The target is an XRE family transcriptional regulator from Burkholderiaceae.

Target sequence: MKAAAAKGSSRLVETPHPGTFLRDHVLPGLTLSVSQAARDLGISRQTLHRILDGSTAITPEMATRLGVLAGLPPIFWLRIQCEYDLQRARVSLADALLRIPRRTLPHKIMKELGALNGR

Starting minibinder sequence: DFEGFEEIYRRIKDPFGRAQFRLFFSHYLEIKNNRKKYAGDADAQEFLKKMDEYAAEFKRDPEAALRKFSNFNGASYRRFRRLFRLMHRIFSA

Co-folded model of the target and the binder:
Amino acid sequence: MKAAAAKGSSRLVETPHPGTFLRDHVLPGLTLSVSQAARDLGISRQTLHRILDGSTAITPEMATRLGVLAGLPPIFWLRIQCEYDLQRARVSLADALLRIPRRTLPHKIMKELGALNGR
Amino acid sequence: DFEGFEEIYRRIKDPFGRAQFRLFFSHYLEIKNNRKKYAGDADAQEFLKKMDEYAAEFKRDPEAALRKFSNFNGASYRRFRRLFRLMHRIFSA
Repeated sequence: MKAAAAKGSSRLVETPHPGTFLRDHVLPGLTLSVSQAARDLGISRQTLHRILDGSTAITPEMATRLGVLAGLPPIFWLRIQCEYDLQRARVSLADALLRIPRRTLPHKIMKELGALNGR
Repeated sequence: DFEGFEEIYRRIKDPFGRAQFRLFFSHYLEIKNNRKKYAGDADAQEFLKKMDEYAAEFKRDPEAALRKFSNFNGASYRRFRRLFRLMHRIFSA
């Protein structure tokens, strides 16, 4: 139940590039043209178009600018970008990942990581 | 504490809806679990009050919660805009 099970049984759709959310929902919700949004964000229209069509990642700097413009905190953008990038990495690395051995961290280290995550 | 919300989260199929849900409820729990840290923050208190209402609604009617987060679009962005602004002021400053 590989790719199909991941989508069907987890009820997840593959994560789209976060720029598509900006294009389809945020700019319309703010009643902003691409030209006005680019001016507001302090970037060229070309750069904004690449973000909107998914050709360019939303960086921490851009996520911060979007936080001001749209009110969606930077971590919202960055989490989706990260999930998008990870999905692509899993596909592009599929063969290489099969050759990576599974190693086990010492129990003491695993316990410390769990404690930090819980604190 | 998060178990009911975790079940709802697993059922949200739309990636943006899932991100929105996680954002709202993780920050809600952060404030609830650290009341002293946020006691003097008026924005945090407003956010907490609004989220207490949503949390109660979600526990009473999980299907209503699922419907609100199933498809995140322009209308849902406008509906939650105040909460997004509050979170930005509280956590992104």

All structures and binding effects described here are computational predictions, not measurements.

## Variant 1

Predicted binding deteriorates after the binder substitutions F16→L, A19→L, F72→Y and R81→K. In the starting design, which remains the reference, F16, A19 and F72 cover a hydrophobic patch around target F21, F76 and I80, while R81 hydrogen-bonds to the backbone of target G29. Reshaping that cover may spoil the fit, but the variant cannot be placed reliably, and no single substitution can be blamed.

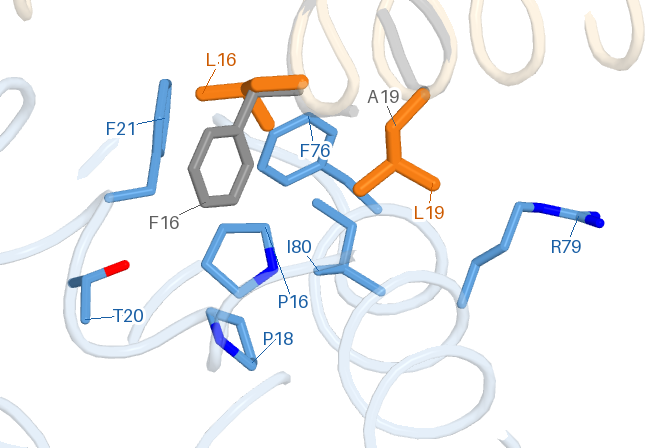
F16→L and A19→L overlaid on the reference pose near target F21, F76 and I80, with old side chains gray, new ones orange and target residues blue. Each close-up shows one of several predicted models, with close polar atoms joined by dashes; only those that persist from model to model count as bonds in the text.

## Variant 2

For the F16→G, A19→V and R22→Q variant, predicted affinity falls relative to the reference. Glutamine removes a positive charge close to target R79, but glycine deletes the ring that lies against target P16, P18, F21 and I80. Losing that ring plausibly dominates, although no dependable model of the complex shows this.

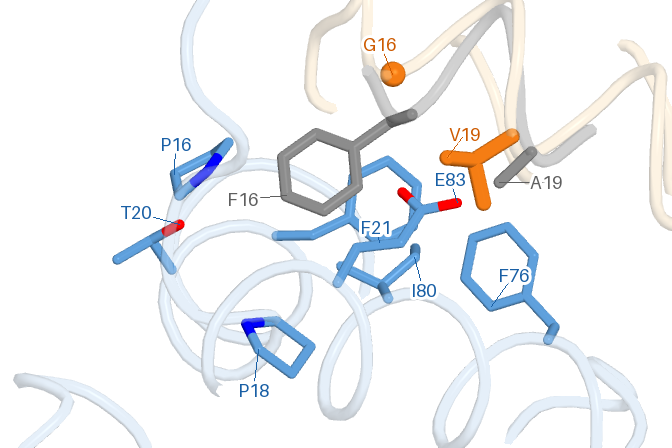
F16→G and A19→V overlaid on the reference pose near target P16, F21 and I80.

## Variant 3

With K13→T, F16→P, Q20→L and S92→A in place, the binder is expected to underperform the reference. K13, Q20 and S92 only graze the target, whereas F16 is central to the interface. Proline there sacrifices aromatic surface and may distort the helix; the new contacts are unresolved.

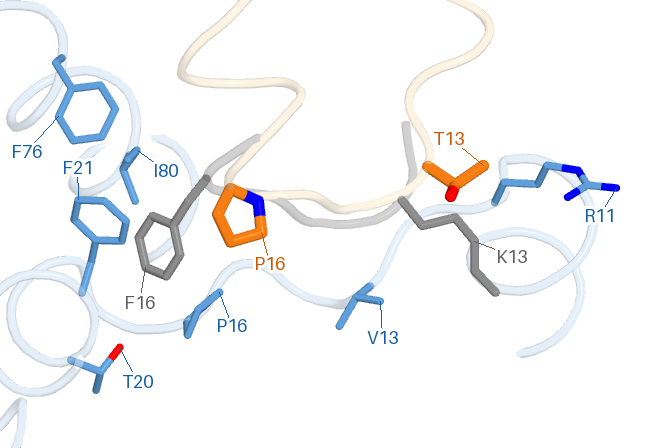
F16→P and K13→T overlaid on the reference pose near target V13, P16 and F21.

## Variant 4

The binder bearing A19→V is predicted to stick to the target better than the reference. Valine, in helix 2, keeps alanine's contacts with target F76 and I80 and also reaches R79, suggesting that its extra methyl groups fill spare room. Elsewhere, binder Q20 settles against target F76, and binder R81 loses its hydrogen bond to target G29. This variant becomes the reference.

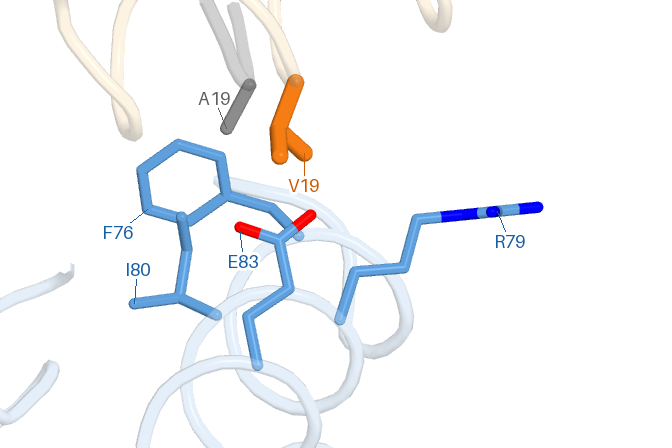
A19→V beside target F76, R79 and I80.

## Variant 5

Modelled binding remains comparable after G74→R. In helix 6, arginine retains glycine's backbone hydrogen bond to target H25, adds a bond to the backbone of target D24, and rests against target H25 and P28. The cost of ordering a long, flexible side chain may cancel these gains. The substitution is not kept.

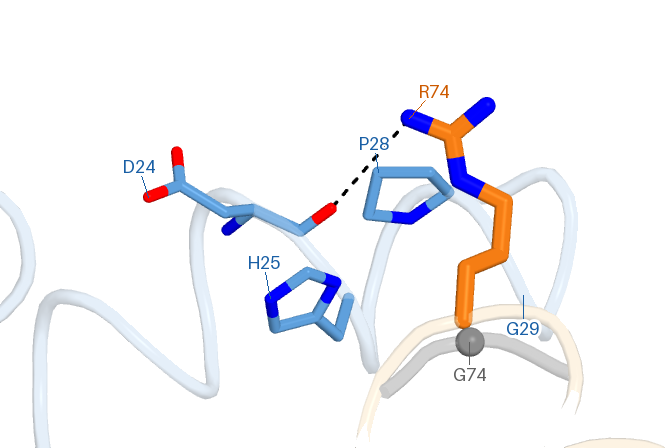
G74→R beside target D24, H25 and P28.

## Variant 6

For the H88→D variant, computed affinity falls below that of the reference. Histidine in helix 6 lies against target G67 and V68, whereas aspartate makes no lasting contact. A short, charged side chain probably replaces the ring poorly on this nonpolar surface, and the reference keeps H88.

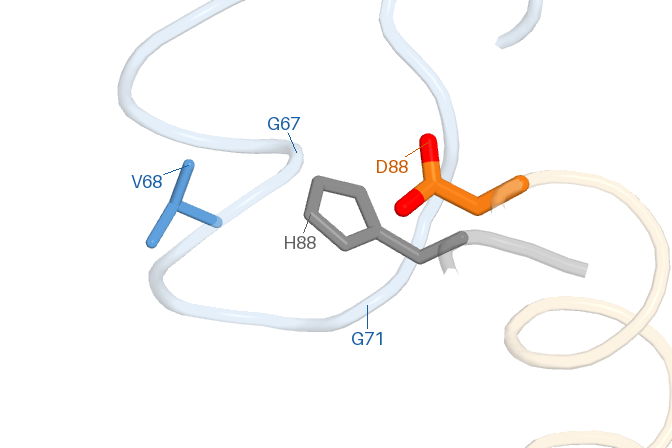
H88→D beside target G67, V68 and G71.

## Variant 7

With K13→E, G74→S and R85→I in place, the binder is predicted to outbind the reference. Loop position 13 skims target V13 both before and after. Serine hydrogen-bonds to the backbone of target H25, a residue glycine also engaged. Isoleucine gives up arginine's bonds to the backbone of target V68 and L69 and only brushes target G71.

Nearby, binder R78 gains packing and a hydrogen bond at target G29, so helix 6 may seat more favorably. No substitution can be credited individually, and all three pass into the new reference.

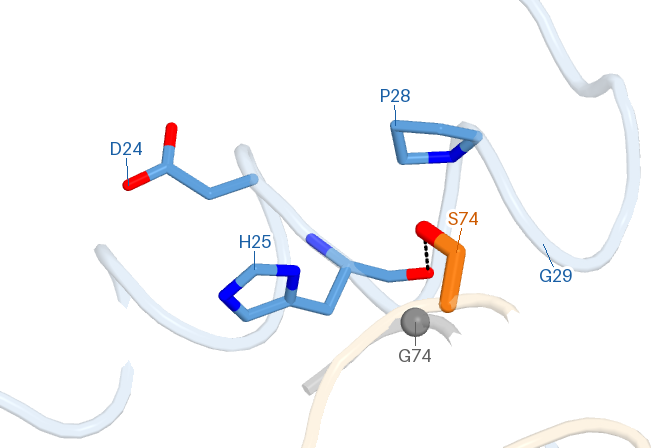
G74→S beside target D24, H25, P28 and G29.

## Variant 8

The binder bearing F84→K, I85→L and A93→D is expected to hold the target far more weakly than the reference does. I85 contributes little contact and A93 nothing steady, but F84 nestles against target L72, P73 and F76. A charge on this hydrophobic patch is the likeliest cause, though the variant's placement is uncertain.

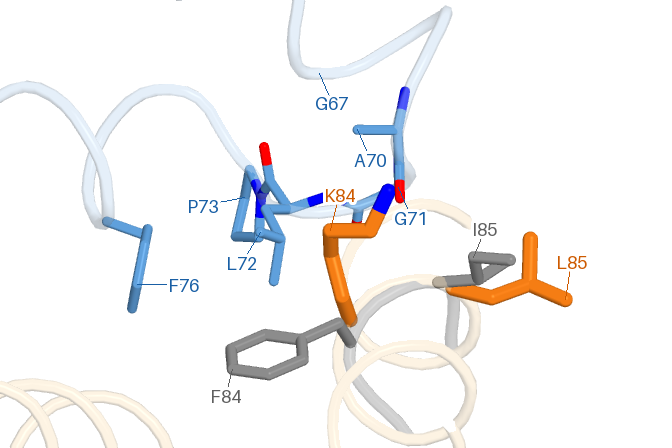
F84→K and I85→L overlaid on the reference pose near target G71, L72, P73 and F76.

## Variant 9

Predicted binding deteriorates sharply after P15→L. Proline, early in helix 2, fits against target T15 and P16, while the leucine variant finds no convincing binding arrangement. The compact, rigid ring may both match this target loop and help define the start of the binder helix.

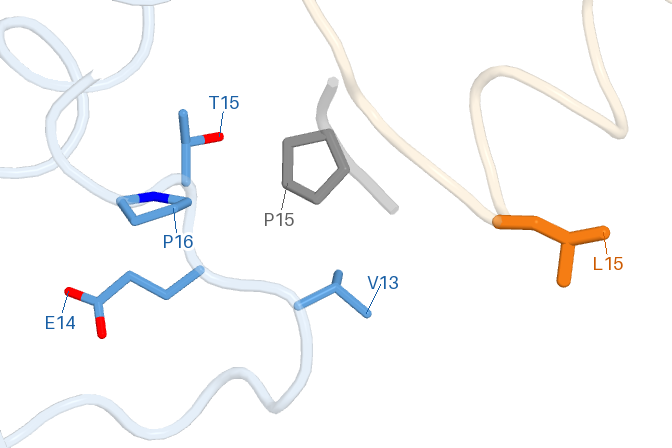
P15→L overlaid on the reference pose near target V13, T15 and P16.

## Variant 10

For the Q20→G variant, modelled affinity rises relative to the reference. Both residues make only glancing contact with target F76 from helix 2. Binder Y77 gains packing against target A70, while binder F72 loses it against target F76. Removing a polar side chain beside a hydrophobic patch may help, but the contacts offer no clear explanation. G20 joins the reference.

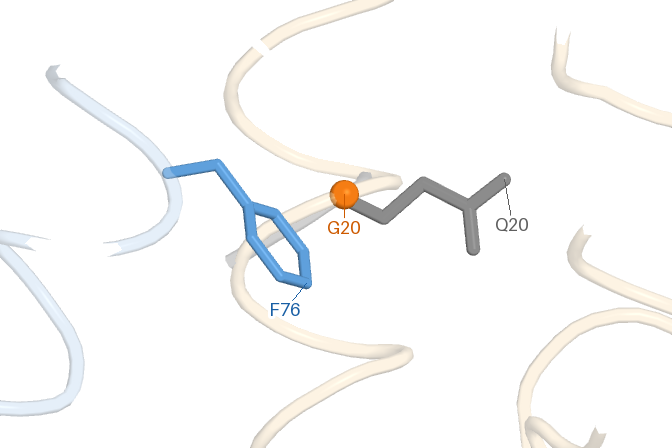
Q20→G beside target F76.

## Variant 11

With F16→L, V19→F, S74→N and R78→Q in place, the binder is predicted to underperform the reference by a wide margin. F16 and V19 share target F76 and I80, so leucine may underfill one site while phenylalanine crowds the other. The hydrogen bonds of S74 and R78 to target H25, P28 and G29 may also suffer. The complex is too uncertain to separate these effects.

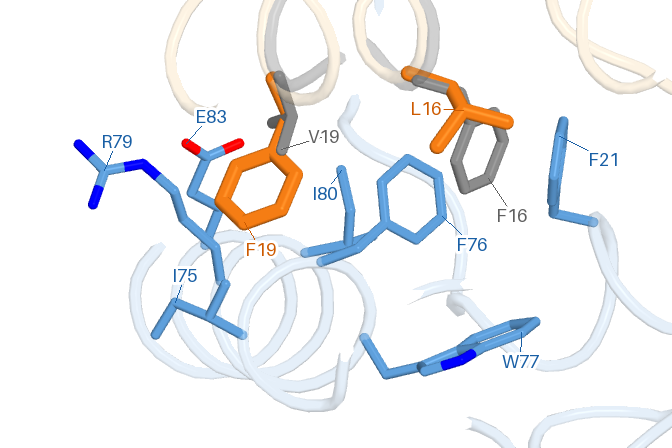
F16→L and V19→F overlaid on the reference pose near target F21, F76, R79 and I80.

## Variant 12

The binder bearing E13→A, F16→I, R18→S and L23→I is computed to bind far worse than the reference. It also docks differently. A13 loses the contact with target R11, and I16 keeps none of phenylalanine's packing. Position 18 moves from near target R11 to the edge of A70 and G71, and position 23 from target I75 and F76 to F21, H25 and V26. The β-branched isoleucines may fit the original site poorly.

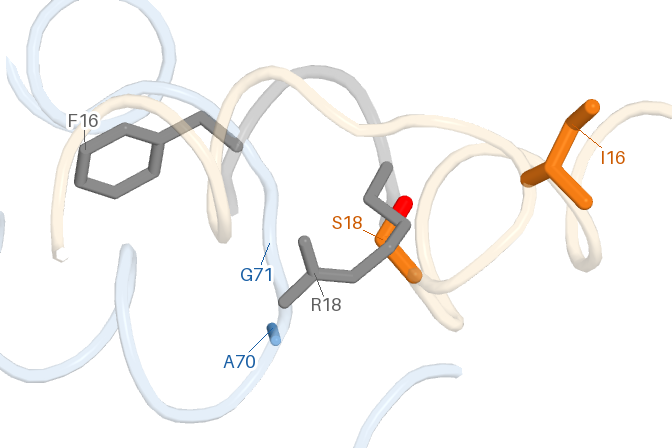
F16→I and R18→S with target A70 and G71, the old binder overlaid on the new pose.

## Variant 13

Computed binding deteriorates after L23→V, S76→A and H88→D. Leucine spans target I75 and F76, but the shorter valine reaches only I75, and binder F16 loses contact with target P18 and F76. H88, which in this reference rests on target P73 and P74, gives way to an aspartate with marginal contact. Binder position 76 has no steady contact either way, so thinner packing around positions 23 and 88 is the probable cause.

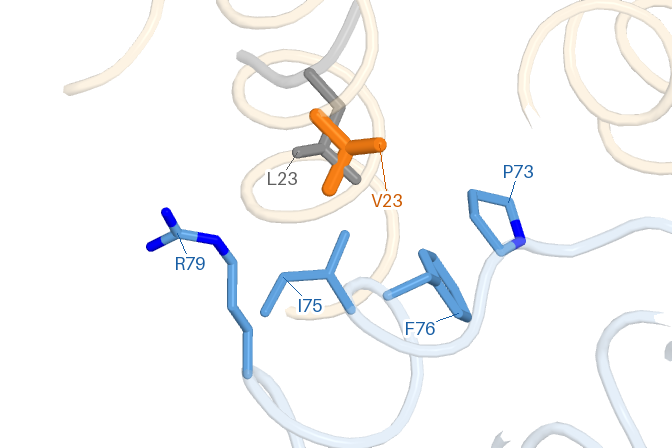
L23→V beside target I75, F76 and R79.

## Variant 14

For the P15→N, L23→F, S74→Y and R78→W variant, predicted affinity falls far below that of the reference. The proline against target T15 and P16 is gone, and bulky rings replace residues facing target I75, F76, H25 and G29. Either proline loss or crowding could be responsible; no trustworthy pose emerges.

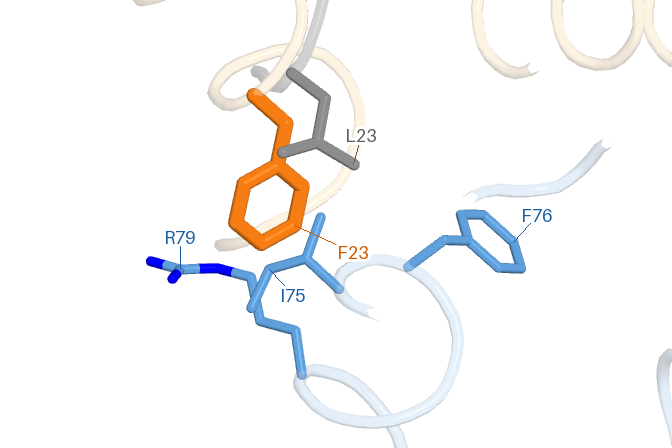
L23→F overlaid on the reference pose near target I75, F76 and R79.

## Variant 15

With R22→E, S26→E, R78→L and H88→D in place, the binder is expected to outbind the reference. R22 and S26 have no steady target contact, whereas both glutamates, a turn apart on helix 2, form salt bridges with target R79. L78 still lies against target G29 but lacks arginine's bonds to the backbone of target P28 and G29. D88 keeps contact with target P73 but not P74.

The charge pairing plausibly outweighs these losses, although it is not tested alone. All four substitutions enter the reference, including H88→D, which by itself is unfavorable in variant 6.

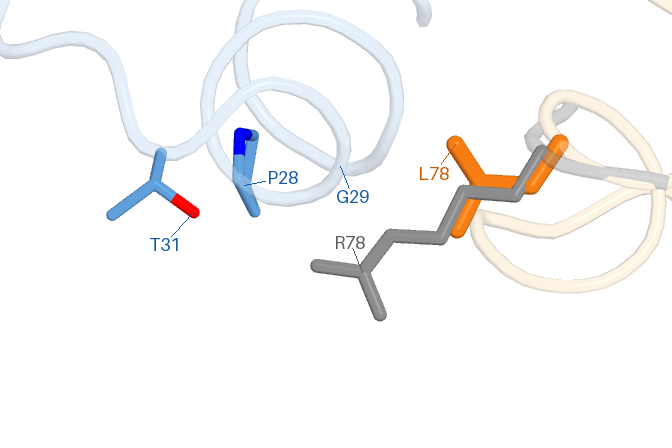
R78→L beside target P28, G29 and T31.

## Variant 16

The binder bearing P15→V, L23→F, F72→H and D88→L is predicted to stick far less well than the reference. In the reference, P15 meets target V13, T15 and P16, and L23 meets target I75, F76 and R79. Binder F72 and D88 touch target F21 and P73, respectively. The new contacts cannot be assigned. Proline loss may suffice, as in variant 9, though extra bulk at 23 and a more polar ring at 72 could contribute.

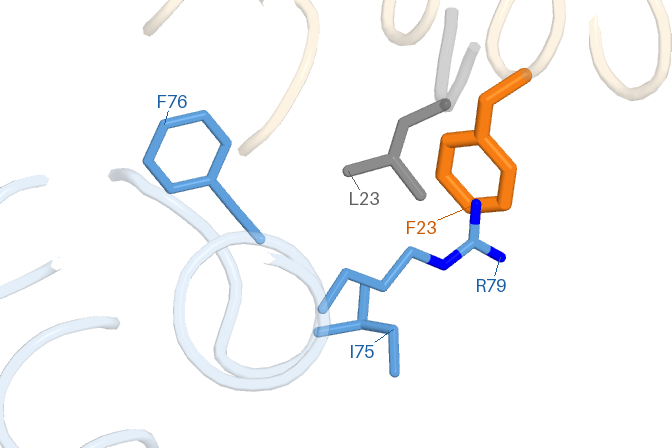
L23→F overlaid on the reference pose near target I75, F76 and R79.

## Final design and target preferences

Variant 15 is the best design overall, with far better predicted binding than the start. It carries K13→E, A19→V, Q20→G, R22→E, S26→E, G74→S, R78→L, R85→I and H88→D.

Final sequence: DFEGFEEIYRRIEDPFGRVGFELFFEHYLEIKNNRKKYAGDADAQEFLKKMDEYAAEFKRDPEAALRKFSNFNSASYLRFRRLFILMDRIFSA

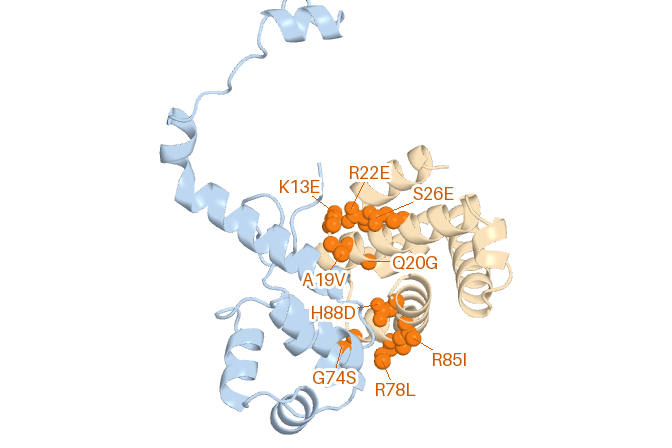
The final complex, with the target pale blue, the binder pale orange and side chains that differ from the start as orange spheres.

The predictions favor a closely fitted hydrophobic face over target F21, I75, F76 and I80 and the adjoining loop. On binder helix 2, this means proline at 15, an aromatic ring at 16, valine at 19 and leucine at 23. Glycine is preferred to glutamine at 20, and acidic residues at 22 and 26 complement target R79. Of these preferences, only those at 15, 19 and 20 rest on single substitutions.

Across the rest of the interface, the favored design sets binder F72 against target F21 and binder F84 against target L72, P73 and F76. Binder S74 offers a small hydrogen-bonding group beside target H25, while binder Y77 combines aromatic packing with a bond to the backbone of target A70.

The predictions argue against replacing binder P15 and, on evidence from combined substitutions only, against replacing F16 or L23, placing a large residue at 19 or introducing a charge at 84. Added contacts alone, as with arginine at 74, do not guarantee higher predicted affinity.